# Binding a Helix with a Greasy Face and a Charged End

The target is an HTH marR-type domain-containing protein from Methanothrix, and the sequence used here may be only one domain of it. Domains of this family are best known for binding DNA.

The site poses two chemical problems at once. Along one helical stretch, the target shows nonpolar side chains, Phe43, Ile54 and Leu57, with polar Gln47 and Gln50 among them. Further on, the surface turns basic, with Arg58, Arg60, Lys69, Arg73, Arg105 and Lys109 gathered around a short loop at Pro64 to Gly67. A binder has to cover the greasy part and also answer the positive charge.

The binder is a 71-residue minibinder. Its helix 2 and helix 3 both face the target, and the loop between them lies near the basic end. Every structure and every verdict on binding below was computed by a model; none was measured in a laboratory.

Target sequence: MQLLAEPIEAAPQSLQDRISYLEATIVQLKEENAAMAAAQAHFIENQEIQLKLIKQLRERAMKPANGTKTIARIAKIDEILKSRGATTLKELERILGIDRATMTRLLGKLDMRRYDLHARPGDEREKVLRLKAQIR

Starting binder sequence: MFRRVRRALRRARRALRRNPNSPEAPQYAANVDALEEIFRPLEASDDPDEEALQIIVLLLQIIIDFYEQQQ

This is the structural model for those sequences.
Amino acid sequence: MQLLAEPIEAAPQSLQDRISYLEATIVQLKEENAAMAAAQAHFIENQEIQLKLIKQLRERAMKPANGTKTIARIAKIDEILKSRGATTLKELERILGIDRATMTRLLGKLDMRRYDLHARPGDEREKVLRLKAQIR
Amino acid sequence: MFRRVRRALRRARRALRRNPNSPEAPQYAANVDALEEIFRPLEASDDPDEEALQIIVLLLQIIIDFYEQQQ
Repeated sequence: MQLLAEPIEAAPQSLQDRISYLEATIVQLKEENAAMAAAQAHFIENQEIQLKLIKQLRERAMKPANGTKTIARIAKIDEILKSRGATTLKELERILGIDRATMTRLLGKLDMRRYDLHARPGDEREKVLRLKAQIR
Repeated sequence: MFRRVRRALRRARRALRRNPNSPEAPQYAANVDALEEIFRPLEASDDPDEEALQIIVLLLQIIIDFYEQQQ
């Protein structure tokens, strides 16, 4: 018998051989399906963790932490105000070595529960920063 | 650190373009878009949240590694 469409296979096999081949193929496909399902489950779990981290990043952006530079500048402002008392913004800019735009951004980052910012008497364009009276 | 984030964004988007039929691609593309949205205000800051930037790179690197594991 010449194999009609089976160029590499032997002569026709018994029905029992063909059933055994199909059974082995079914087992292999079941194993492959189980492996794919496990891989997809791992992806879904990892995706949930990643989405939680993305949500946390968005929440951090809603109340941004101050960077190292900002923390140092705020600490220096506190030191200046403790040692010199109420100080004009112009003098703070001079001491800190920063320009007006940087000072304005820095003021936006202060905890205004701790500071008073008021115009100097007789010159509303001259702002003075001071620490609020301590409540112990 | 901004250069590292921009490079990771480009690499992650390239990996997604090279794998358009990947079943994971829609969710990873959404993640990349979200991370870029979070990055934009950090890039504009003169004193950005550096820990947030590191987390963004990590999450982007996970996507890059997922696709670039092929030879």

Each trial changed one or more binder residues in the best design so far, called the reference. The starting design was the first reference.

## Trial 1: Glu24Tyr/Tyr28His

Both positions lie in the binder's helix 2, and in the starting design both side chains packed against the target's Phe43. Our model suggested that Glu24Tyr/Tyr28His enhanced recognition of the target, so both mutations were carried into the new reference. Tyr24 reached Ala39 and Gln40 as well as Phe43, and its side chain hydrogen-bonded to the backbone of Gln40. His28 stayed on Phe43. A likely reason is that an aromatic ring suits Phe43 better than a charged carboxylate does, though the pair was not tested separately.

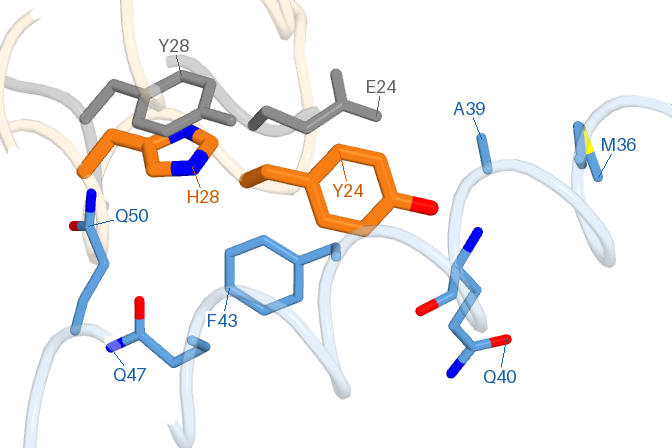
Close-up of Glu24Tyr/Tyr28His near the target's Phe43, Gln40 and Ala39, with the old side chains in gray, the new ones in orange and the target's residues in blue. Dashes in these pictures mark polar contacts in a single prediction; the text goes by what most predictions agree on, which may be fewer bonds.

## Trial 2: Glu51Gln/Ala52Ile

These neighbors sit at the start of the binder's helix 3. Glu51 formed a salt bridge with the target's Arg60, while Ala52 made only slight contact with Leu57 and Arg60. The Glu51Gln/Ala52Ile mutation was predicted to compromise affinity for the target, and the reference stayed as it was. Gln51 still hydrogen-bonded to Arg60, and Ile52 packed on Leu57, Arg60 and Ala61. The added nonpolar contact may not have made up for losing the negative charge opposite Arg60.

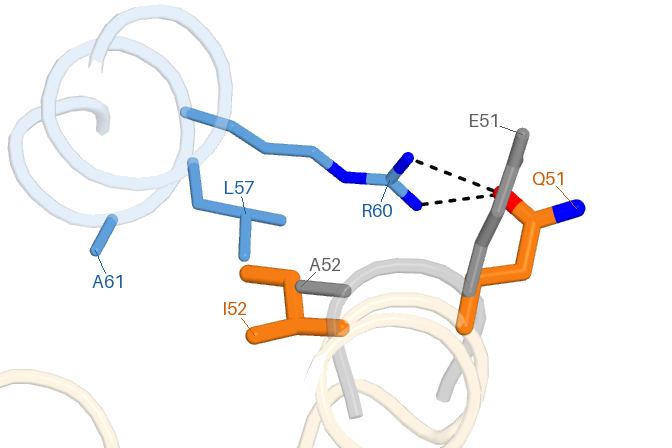
Close-up of Glu51Gln/Ala52Ile beside the target's Leu57, Arg60 and Ala61.

## Trial 3: Ile38Glu

Ile38, in the binder's helix 2, packed on the target's Leu57 and Arg58. In the computed comparison, Ile38Glu in the binder weakened binding to the target, and the reference was kept. Glu38 formed a salt bridge with Arg58 and still touched Leu57, but the binder's Glu37 lost its own salt bridge with Arg58. The new charge thus seems to have replaced an existing interaction while putting a carboxylate against greasy Leu57.

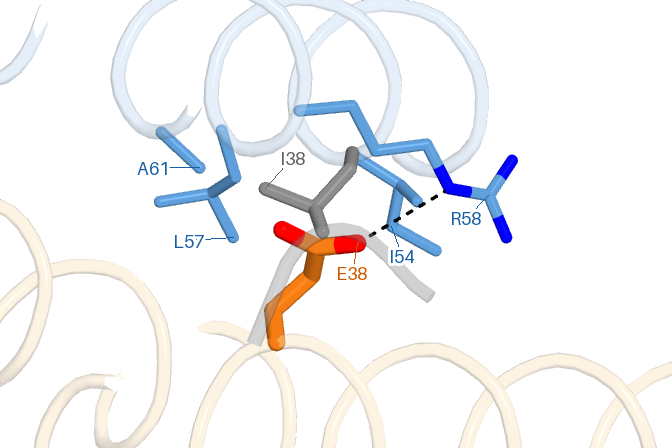
Close-up of Ile38Glu near the target's Leu57 and Arg58, with Ile54 and Ala61 also drawn.

## Trial 4: His28Tyr/Ser45Asp/Glu68Gln

His28 packed on the target's Phe43. Ser45, in the loop after helix 2, and Glu68, late in helix 3, had no steady contact with the target. Our model suggested that His28Tyr/Ser45Asp/Glu68Gln enhanced recognition of the target, and all three mutations joined the reference, returning position 28 to its original tyrosine. Tyr28 kept Phe43 and added a hydrogen bond to Asn46. Asp45 formed a salt bridge with Lys109, while Gln68 still touched nothing steadily. The gain fits an acid placed opposite a lysine and a tyrosine that can both pack and hydrogen-bond, but their shares are unknown.

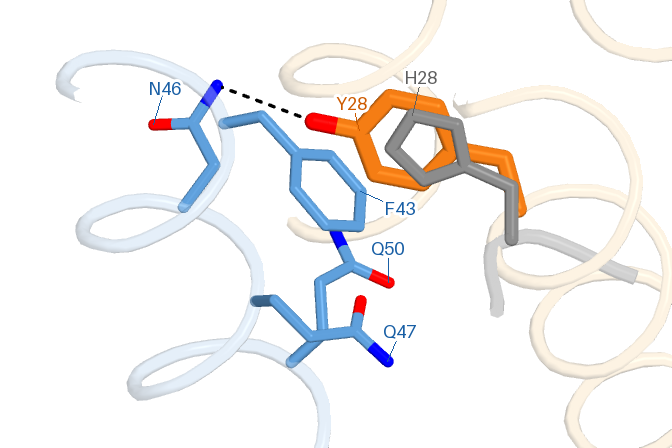
Close-up of His28Tyr near the target's Phe43 and Asn46, with Gln47 and Gln50 also drawn.

## Trial 5: Tyr24Phe/Asp45Glu/Phe66Leu

In the reference, Tyr24 packed on the target's Gln40 and Phe43 and hydrogen-bonded to the backbone of Gln40. Asp45 held Lys109, and Phe66, in helix 3, packed on His42 and Phe43. The Tyr24Phe/Asp45Glu/Phe66Leu mutation was predicted to compromise affinity for the target, so none of it was kept. Phe24 still packed on Phe43 but lacked the hydroxyl needed for the old hydrogen bond. Glu45 had no steady contact despite keeping its charge, and Leu66 moved to Asn46. The lost polar contacts offer a plausible explanation, but the trial cannot divide the blame.

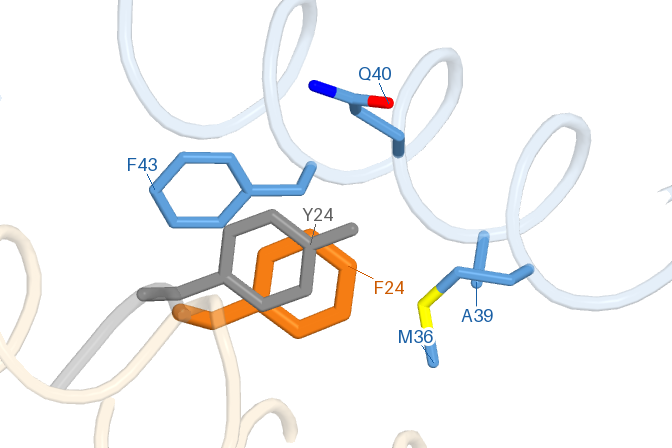
Close-up of Tyr24Phe near the target's Phe43, Gln40 and Ala39, with Met36 also drawn.

## Trial 6: Tyr28Leu/Ile38Trp/Glu51Tyr

Tyr28 packed on the target's Phe43 and hydrogen-bonded to Asn46. Ile38 covered Leu57 and Arg58, and Glu51 both packed on Arg60 and formed a salt bridge with it. By the model's estimate, Tyr28Leu/Ile38Trp/Glu51Tyr in the binder greatly weakened binding to the target, and the reference stood. Leu28 lost steady contact altogether. Trp38 gained Ala61, and Tyr51 stayed on Arg60 without the salt bridge. The binder's Asn31 and Leu35 also came away from Ile54. Losing an aromatic partner for Phe43 and a charge partner for Arg60 probably contributed, whatever the bulky Trp38 did.

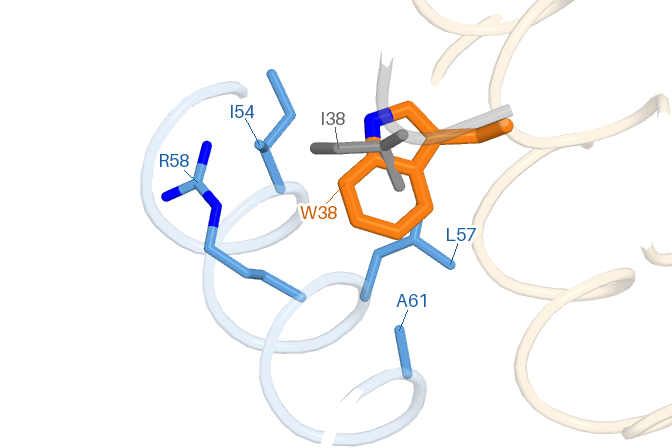
Close-up of Ile38Trp near the target's Leu57, Arg58 and Ala61, with Ile54 also drawn.

## Trial 7: Asp47Glu/Ile63Leu

Asp47, in the binder's loop, packed on the target's Gly67 and Lys69. Its side chain also hydrogen-bonded to Thr70 and to the backbones of Lys69 and Thr70. Ile63, in helix 3, packed on Gln50. Our model suggested that Asp47Glu/Ile63Leu severely hindered recognition of the target, and the reference did not change. The model could not settle on a reliable placement for this variant, so there are no new contacts to interpret. Glutamate keeps the charge but is longer, which may matter in so close a network; the effect of Ile63Leu remains unseparated.

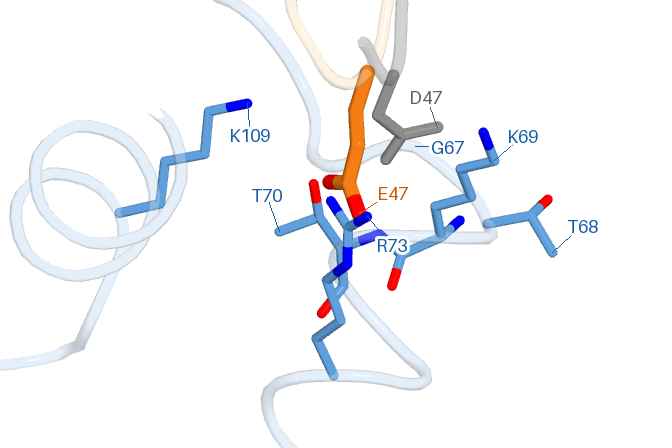
Close-up of Asp47Glu, with the variant laid onto the earlier design's pose, near the target's Gly67, Lys69 and Thr70.

## Trial 8: Ala34Lys/Asp47Ser/Phe66Leu

Ala34, in helix 2, packed on the target's Ile54. Asp47 held its network around Gly67, Lys69 and Thr70, and Phe66 packed on His42 and Phe43. The Ala34Lys/Asp47Ser/Phe66Leu mutation was predicted to compromise affinity for the target severely, so the reference was retained. Lys34 stayed on Ile54, Ser47 only grazed Gly67 and Thr70, and Leu66 shifted to Asn46. Tyr24 also lost its hydrogen bond to the backbone of Gln40. Serine is smaller than aspartate and uncharged, which probably explains the thinner loop contacts, but not necessarily the whole drop.

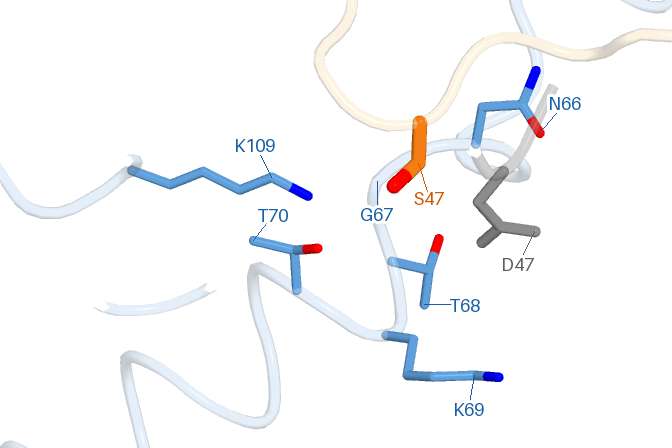
Close-up of Asp47Ser near the target's Gly67, Lys69 and Thr70.

## Trial 9: Gln27Phe/Asp47Leu/Gln69Thr

Gln27, in helix 2, packed on the target's Phe43, and Asp47 held the same loop network. Gln69, near the end of helix 3, made only marginal contact with His42. In the model's ranking, Gln27Phe/Asp47Leu/Gln69Thr in the binder left binding to the target about as it was, and the reference was not replaced. Phe27 remained on Phe43, Thr69 stayed at the edge of His42, and Leu47 gave up the polar network to pack on Ala65. The contacts don't explain why that loss cost so little. Phe27 may have compensated, but this trial cannot show it.

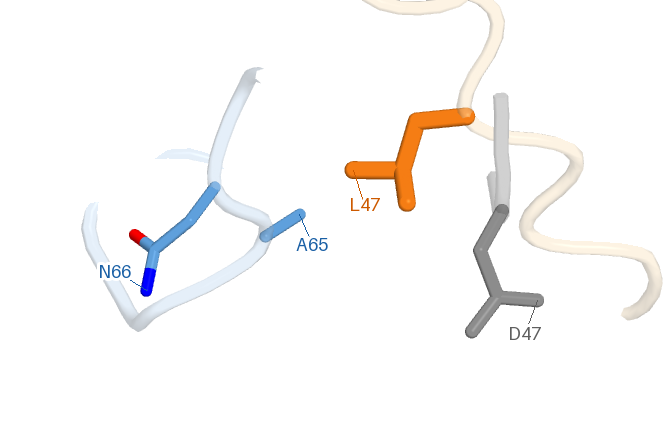
Close-up of Asp47Leu, with the old binder laid onto the new pose, near the target's Ala65 and Asn66.

## Trial 10: Gln27Glu/Ile38Leu/Leu59Ile

Gln27 packed on the target's Phe43, and Ile38 on Leu57 and Arg58. Leu59, in helix 3, packed on Gln50 and Leu53, and its backbone hydrogen-bonded to Gln50. Our model suggested that Gln27Glu/Ile38Leu/Leu59Ile did not noticeably affect recognition of the target, and the reference remained in place. Glu27 added Gln47 to its contacts, Leu38 kept both of its partners, and Ile59 kept its packing but not the backbone hydrogen bond. Leucine and isoleucine are similar in size and polarity, which fits the small net effect.

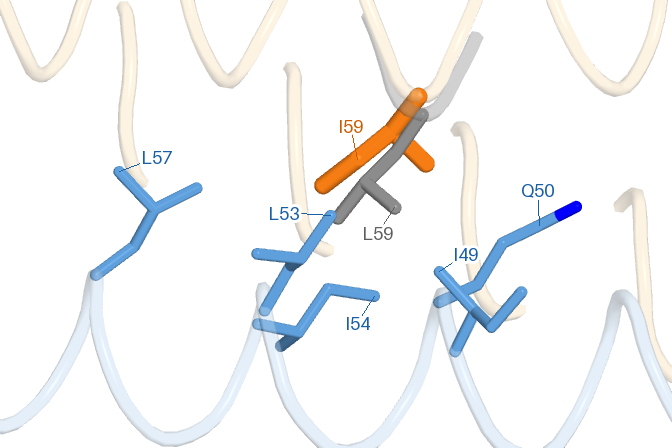
Close-up of Leu59Ile near the target's Gln50 and Leu53, with Ile49, Ile54 and Leu57 also drawn.

## Trial 11: Ala52Leu

Ala52 made slight contact with the target's Leu57 and Arg60. The Ala52Leu mutation was predicted to boost affinity for the target, and Leu52 became part of the reference. It packed on Leu57 and Ala61. Nearby, the binder's Asp49 gained packing on Pro64 and Ala65 and a hydrogen bond to the backbone of Ala65, although Gln27 and Tyr28 lost their packing on Phe43. The larger nonpolar side chain probably covers more of this greasy patch. Isoleucine had been tried here only alongside the loss of Glu51, so its result does not contradict this.

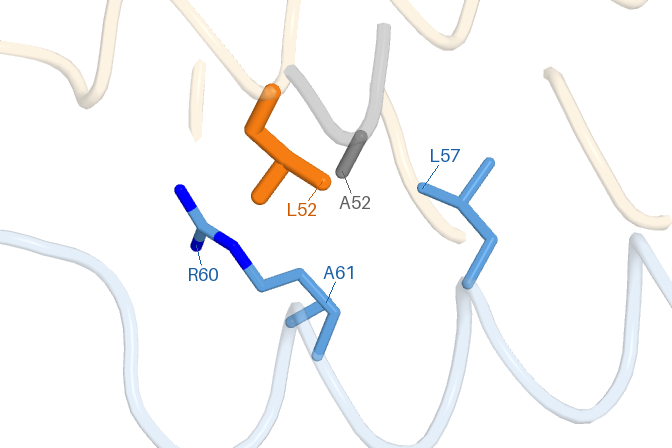
Close-up of Ala52Leu near the target's Leu57 and Ala61, with Arg60 also drawn.

## Trial 12: Ile38Leu/Asp47Asn/Ile55Leu

Ile38 packed on the target's Leu57 and Arg58, and Ile55, in helix 3, packed on Leu57. Asp47 touched Gly67 and Lys69 and hydrogen-bonded to Thr70 and to the backbones of Gly67 and Thr70. According to the computed ranking, Ile38Leu/Asp47Asn/Ile55Leu in the binder greatly weakened binding to the target, and the reference held. Both leucines kept the old packing, but Asn47 merely skimmed Gly67 and Thr68. Asp45 also lost its salt bridge with Lys109. The weakened polar contacts are the likelier cause, since the leucines changed little in contact, but that remains an inference.

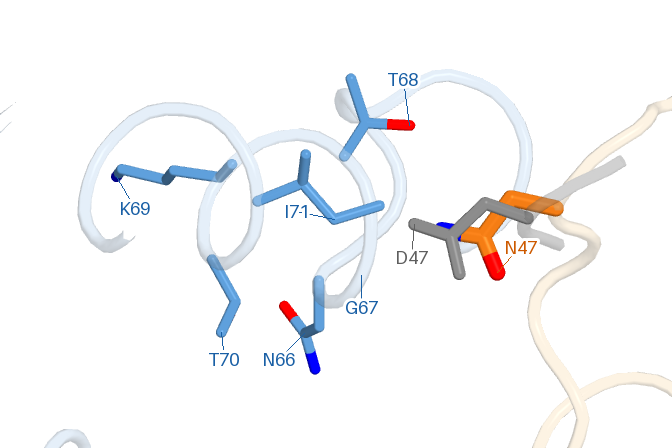
Close-up of Asp47Asn near the target's Gly67, Thr68 and Thr70.

## Trial 13: Ala44Pro

Ala44 lies at the end of the binder's helix 2, where its backbone hydrogen-bonded to the target's Arg105. Our model suggested that Ala44Pro severely hindered recognition of the target, and alanine stayed in the reference. Pro44 packed on Arg105 without the hydrogen bond, and the whole binder shifted. Asp45 lost Lys109 and Asp46 lost Arg73, even as Gln27 and Tyr28 regained Phe43. Proline's rigid ring probably disturbed the backbone leading into the acidic loop.

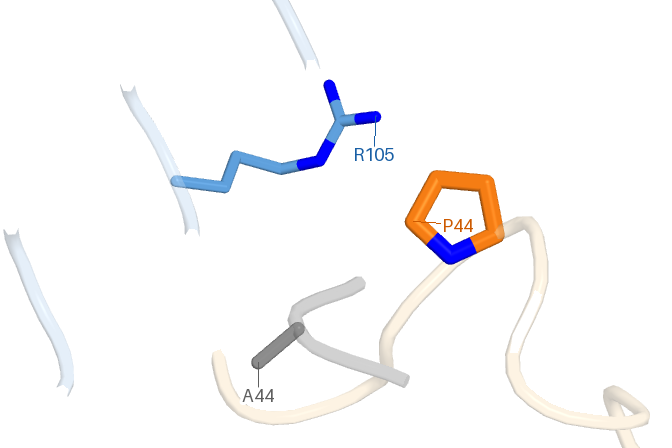
Close-up of Ala44Pro near the target's Arg105, with the old binder laid onto the new pose.

## Trial 14: Ile38Tyr/Ile62Leu/Phe66Leu

Ile38 packed on the target's Leu57 and Arg58, Ile62 had no steady contact, and Phe66 packed on His42, Phe43 and Asn46. The Ile38Tyr/Ile62Leu/Phe66Leu mutation was predicted to boost affinity for the target, and all three changes entered the reference. Tyr38 kept both partners, Leu62 lightly touched Ile49 and Leu53, and Leu66 packed on Asn46 and Gln50. Gln27 and Tyr28 were back on Phe43. Tyrosine, both aromatic and polar, plausibly suits a spot between a leucine and an arginine, but the three effects were not separated.

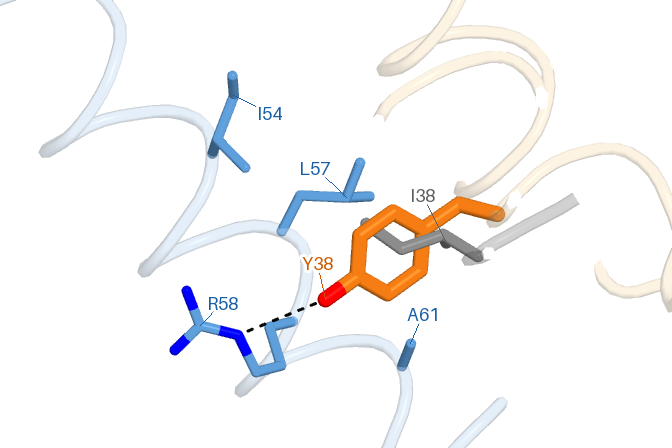
Close-up of Ile38Tyr near the target's Leu57 and Arg58, with Ile54 and Ala61 also drawn.

## Trial 15: Asp46Leu/Ile63Val

Asp46, in the binder's loop, formed a salt bridge with the target's Arg73, while Ile63 packed on Gln50. In the model's assessment, Asp46Leu/Ile63Val in the binder greatly weakened binding to the target, so the reference was unchanged. No trustworthy placement emerged, leaving no contacts to compare. Leucine cannot pair with Arg73's charge, which is a reasonable suspect, though Ile63Val may have contributed.

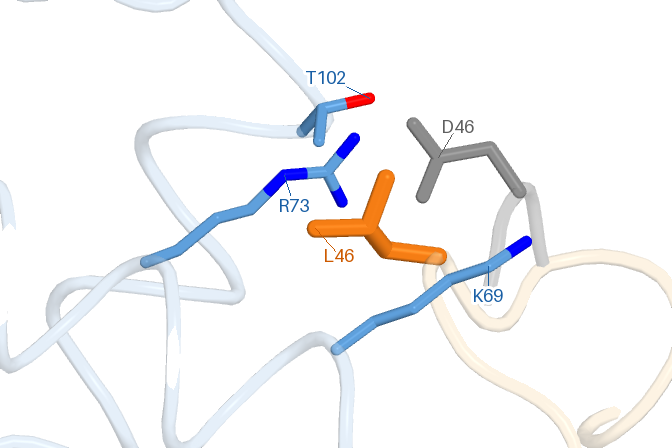
Close-up of Asp46Leu near the target's Arg73, with Lys69 and Thr102 also drawn.

## Trial 16: Leu62Tyr

Leu62, in helix 3, lightly touched the target's Ile49 and Leu53. Our model suggested that Leu62Tyr did not noticeably affect recognition of the target, and leucine was retained. Tyr62 packed more firmly on both residues, but the binder's Gln70 lost its hydrogen bond to the backbone of Ala39. The gain and the loss may have offset each other.

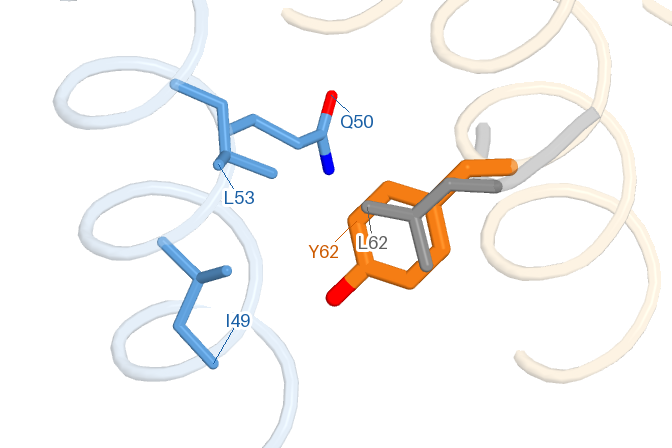
Close-up of Leu62Tyr near the target's Ile49 and Leu53, with Gln50 also drawn.

## Trial 17: Tyr24Glu/Tyr38Ile/Leu66Phe

Tyr24 packed on the target's Phe43, Tyr38 on Leu57 and Arg58, and Leu66 on Asn46 and Gln50. The Tyr24Glu/Tyr38Ile/Leu66Phe mutation was predicted to compromise affinity for the target severely, and the reference was kept. Glu24 and Ile38 held their old partners, but Phe66 had no steady contact, and Tyr28 lost Gln50. A charged side chain against Phe43 is again a likely weakness, but the drop belongs to the combination.

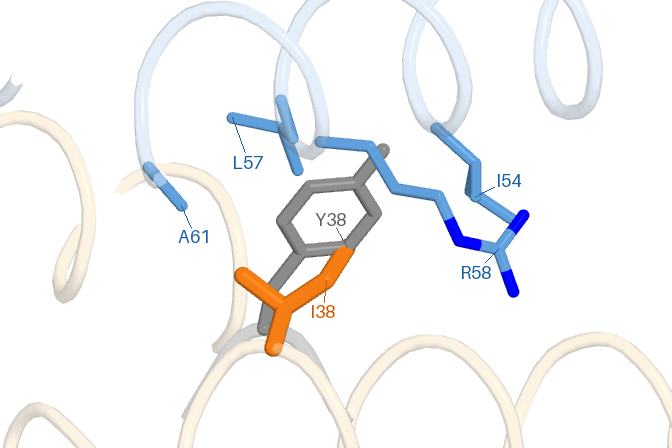
Close-up of Tyr38Ile, with the old binder laid onto the new pose, near the target's Leu57 and Arg58.

## Trial 18: Leu35Phe/Leu59Ala

Leu35, in helix 2, lightly touched the target's Ile54 and Leu57, and Leu59 packed on Leu53 and Leu57. In the computed comparison, Leu35Phe/Leu59Ala in the binder weakened binding to the target, and the reference stayed. Phe35 packed on Ile54 and Leu57, while Ala59 touched nothing steadily. The small alanine probably gave up more nonpolar cover than the phenylalanine added.

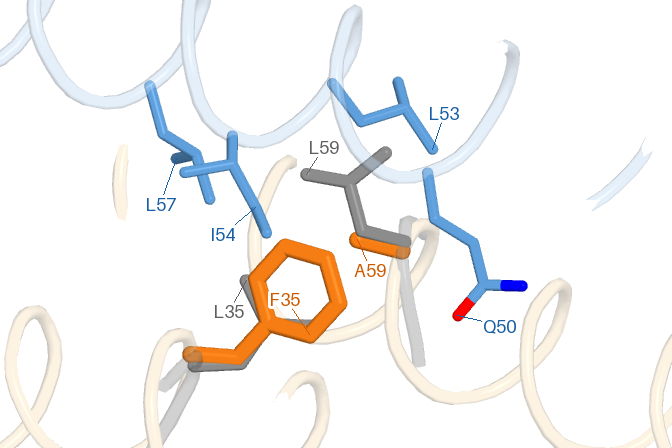
Close-up of Leu35Phe/Leu59Ala near the target's Leu53, Ile54 and Leu57, with Gln50 also drawn.

## The best design

The best design overall was the reference set in Trial 14. Compared with the start, it carries Glu24Tyr, Ile38Tyr, Ser45Asp, Ala52Leu, Ile62Leu, Phe66Leu and Glu68Gln. It was predicted to bind far better than the starting design, through a confidently modelled interface.

Final binder sequence: MFRRVRRALRRARRALRRNPNSPYAPQYAANVDALEEYFRPLEADDDPDEELLQIIVLLLQLIIDLYQQQQ

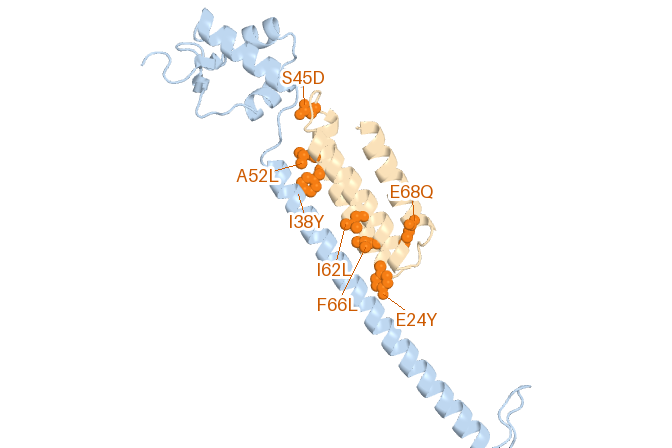
The whole final complex, with the target in pale blue, the binder in pale orange and the side chains that differ from the start as orange spheres.

## What this target wants from a binder

Around the target's Phe43, the predictions favor tyrosine at binder positions 24 and 28. Histidine was tolerated at 28 in one improved pair, while glutamate at 24 and leucine at 28 appeared only in combinations that fared far worse.

Around Leu57, they favor nonpolar cover with some aromatic character. Leucine at 52 has the clearest support, because it was tested alone. Position 38 accepts isoleucine or leucine, and tyrosine came with a gain; glutamate, tested alone, was worse. At 59, leucine or isoleucine looks safer than alanine.

At the basic end, the predictions favor acids: Asp45 for Lys109, Asp46 for Arg73, and Asp49 and Glu51 for Arg60. Asp47 needs more caution. Glutamate, serine and asparagine there all came with large losses, yet leucine came with none, so aspartate is the safer choice rather than a proven need. Proline at 44 is best avoided, since alone it shifted the binder and sharply weakened predicted binding. Position 62 looks forgiving, and position 66 remains unresolved, because leucine there appeared in both better and worse combinations.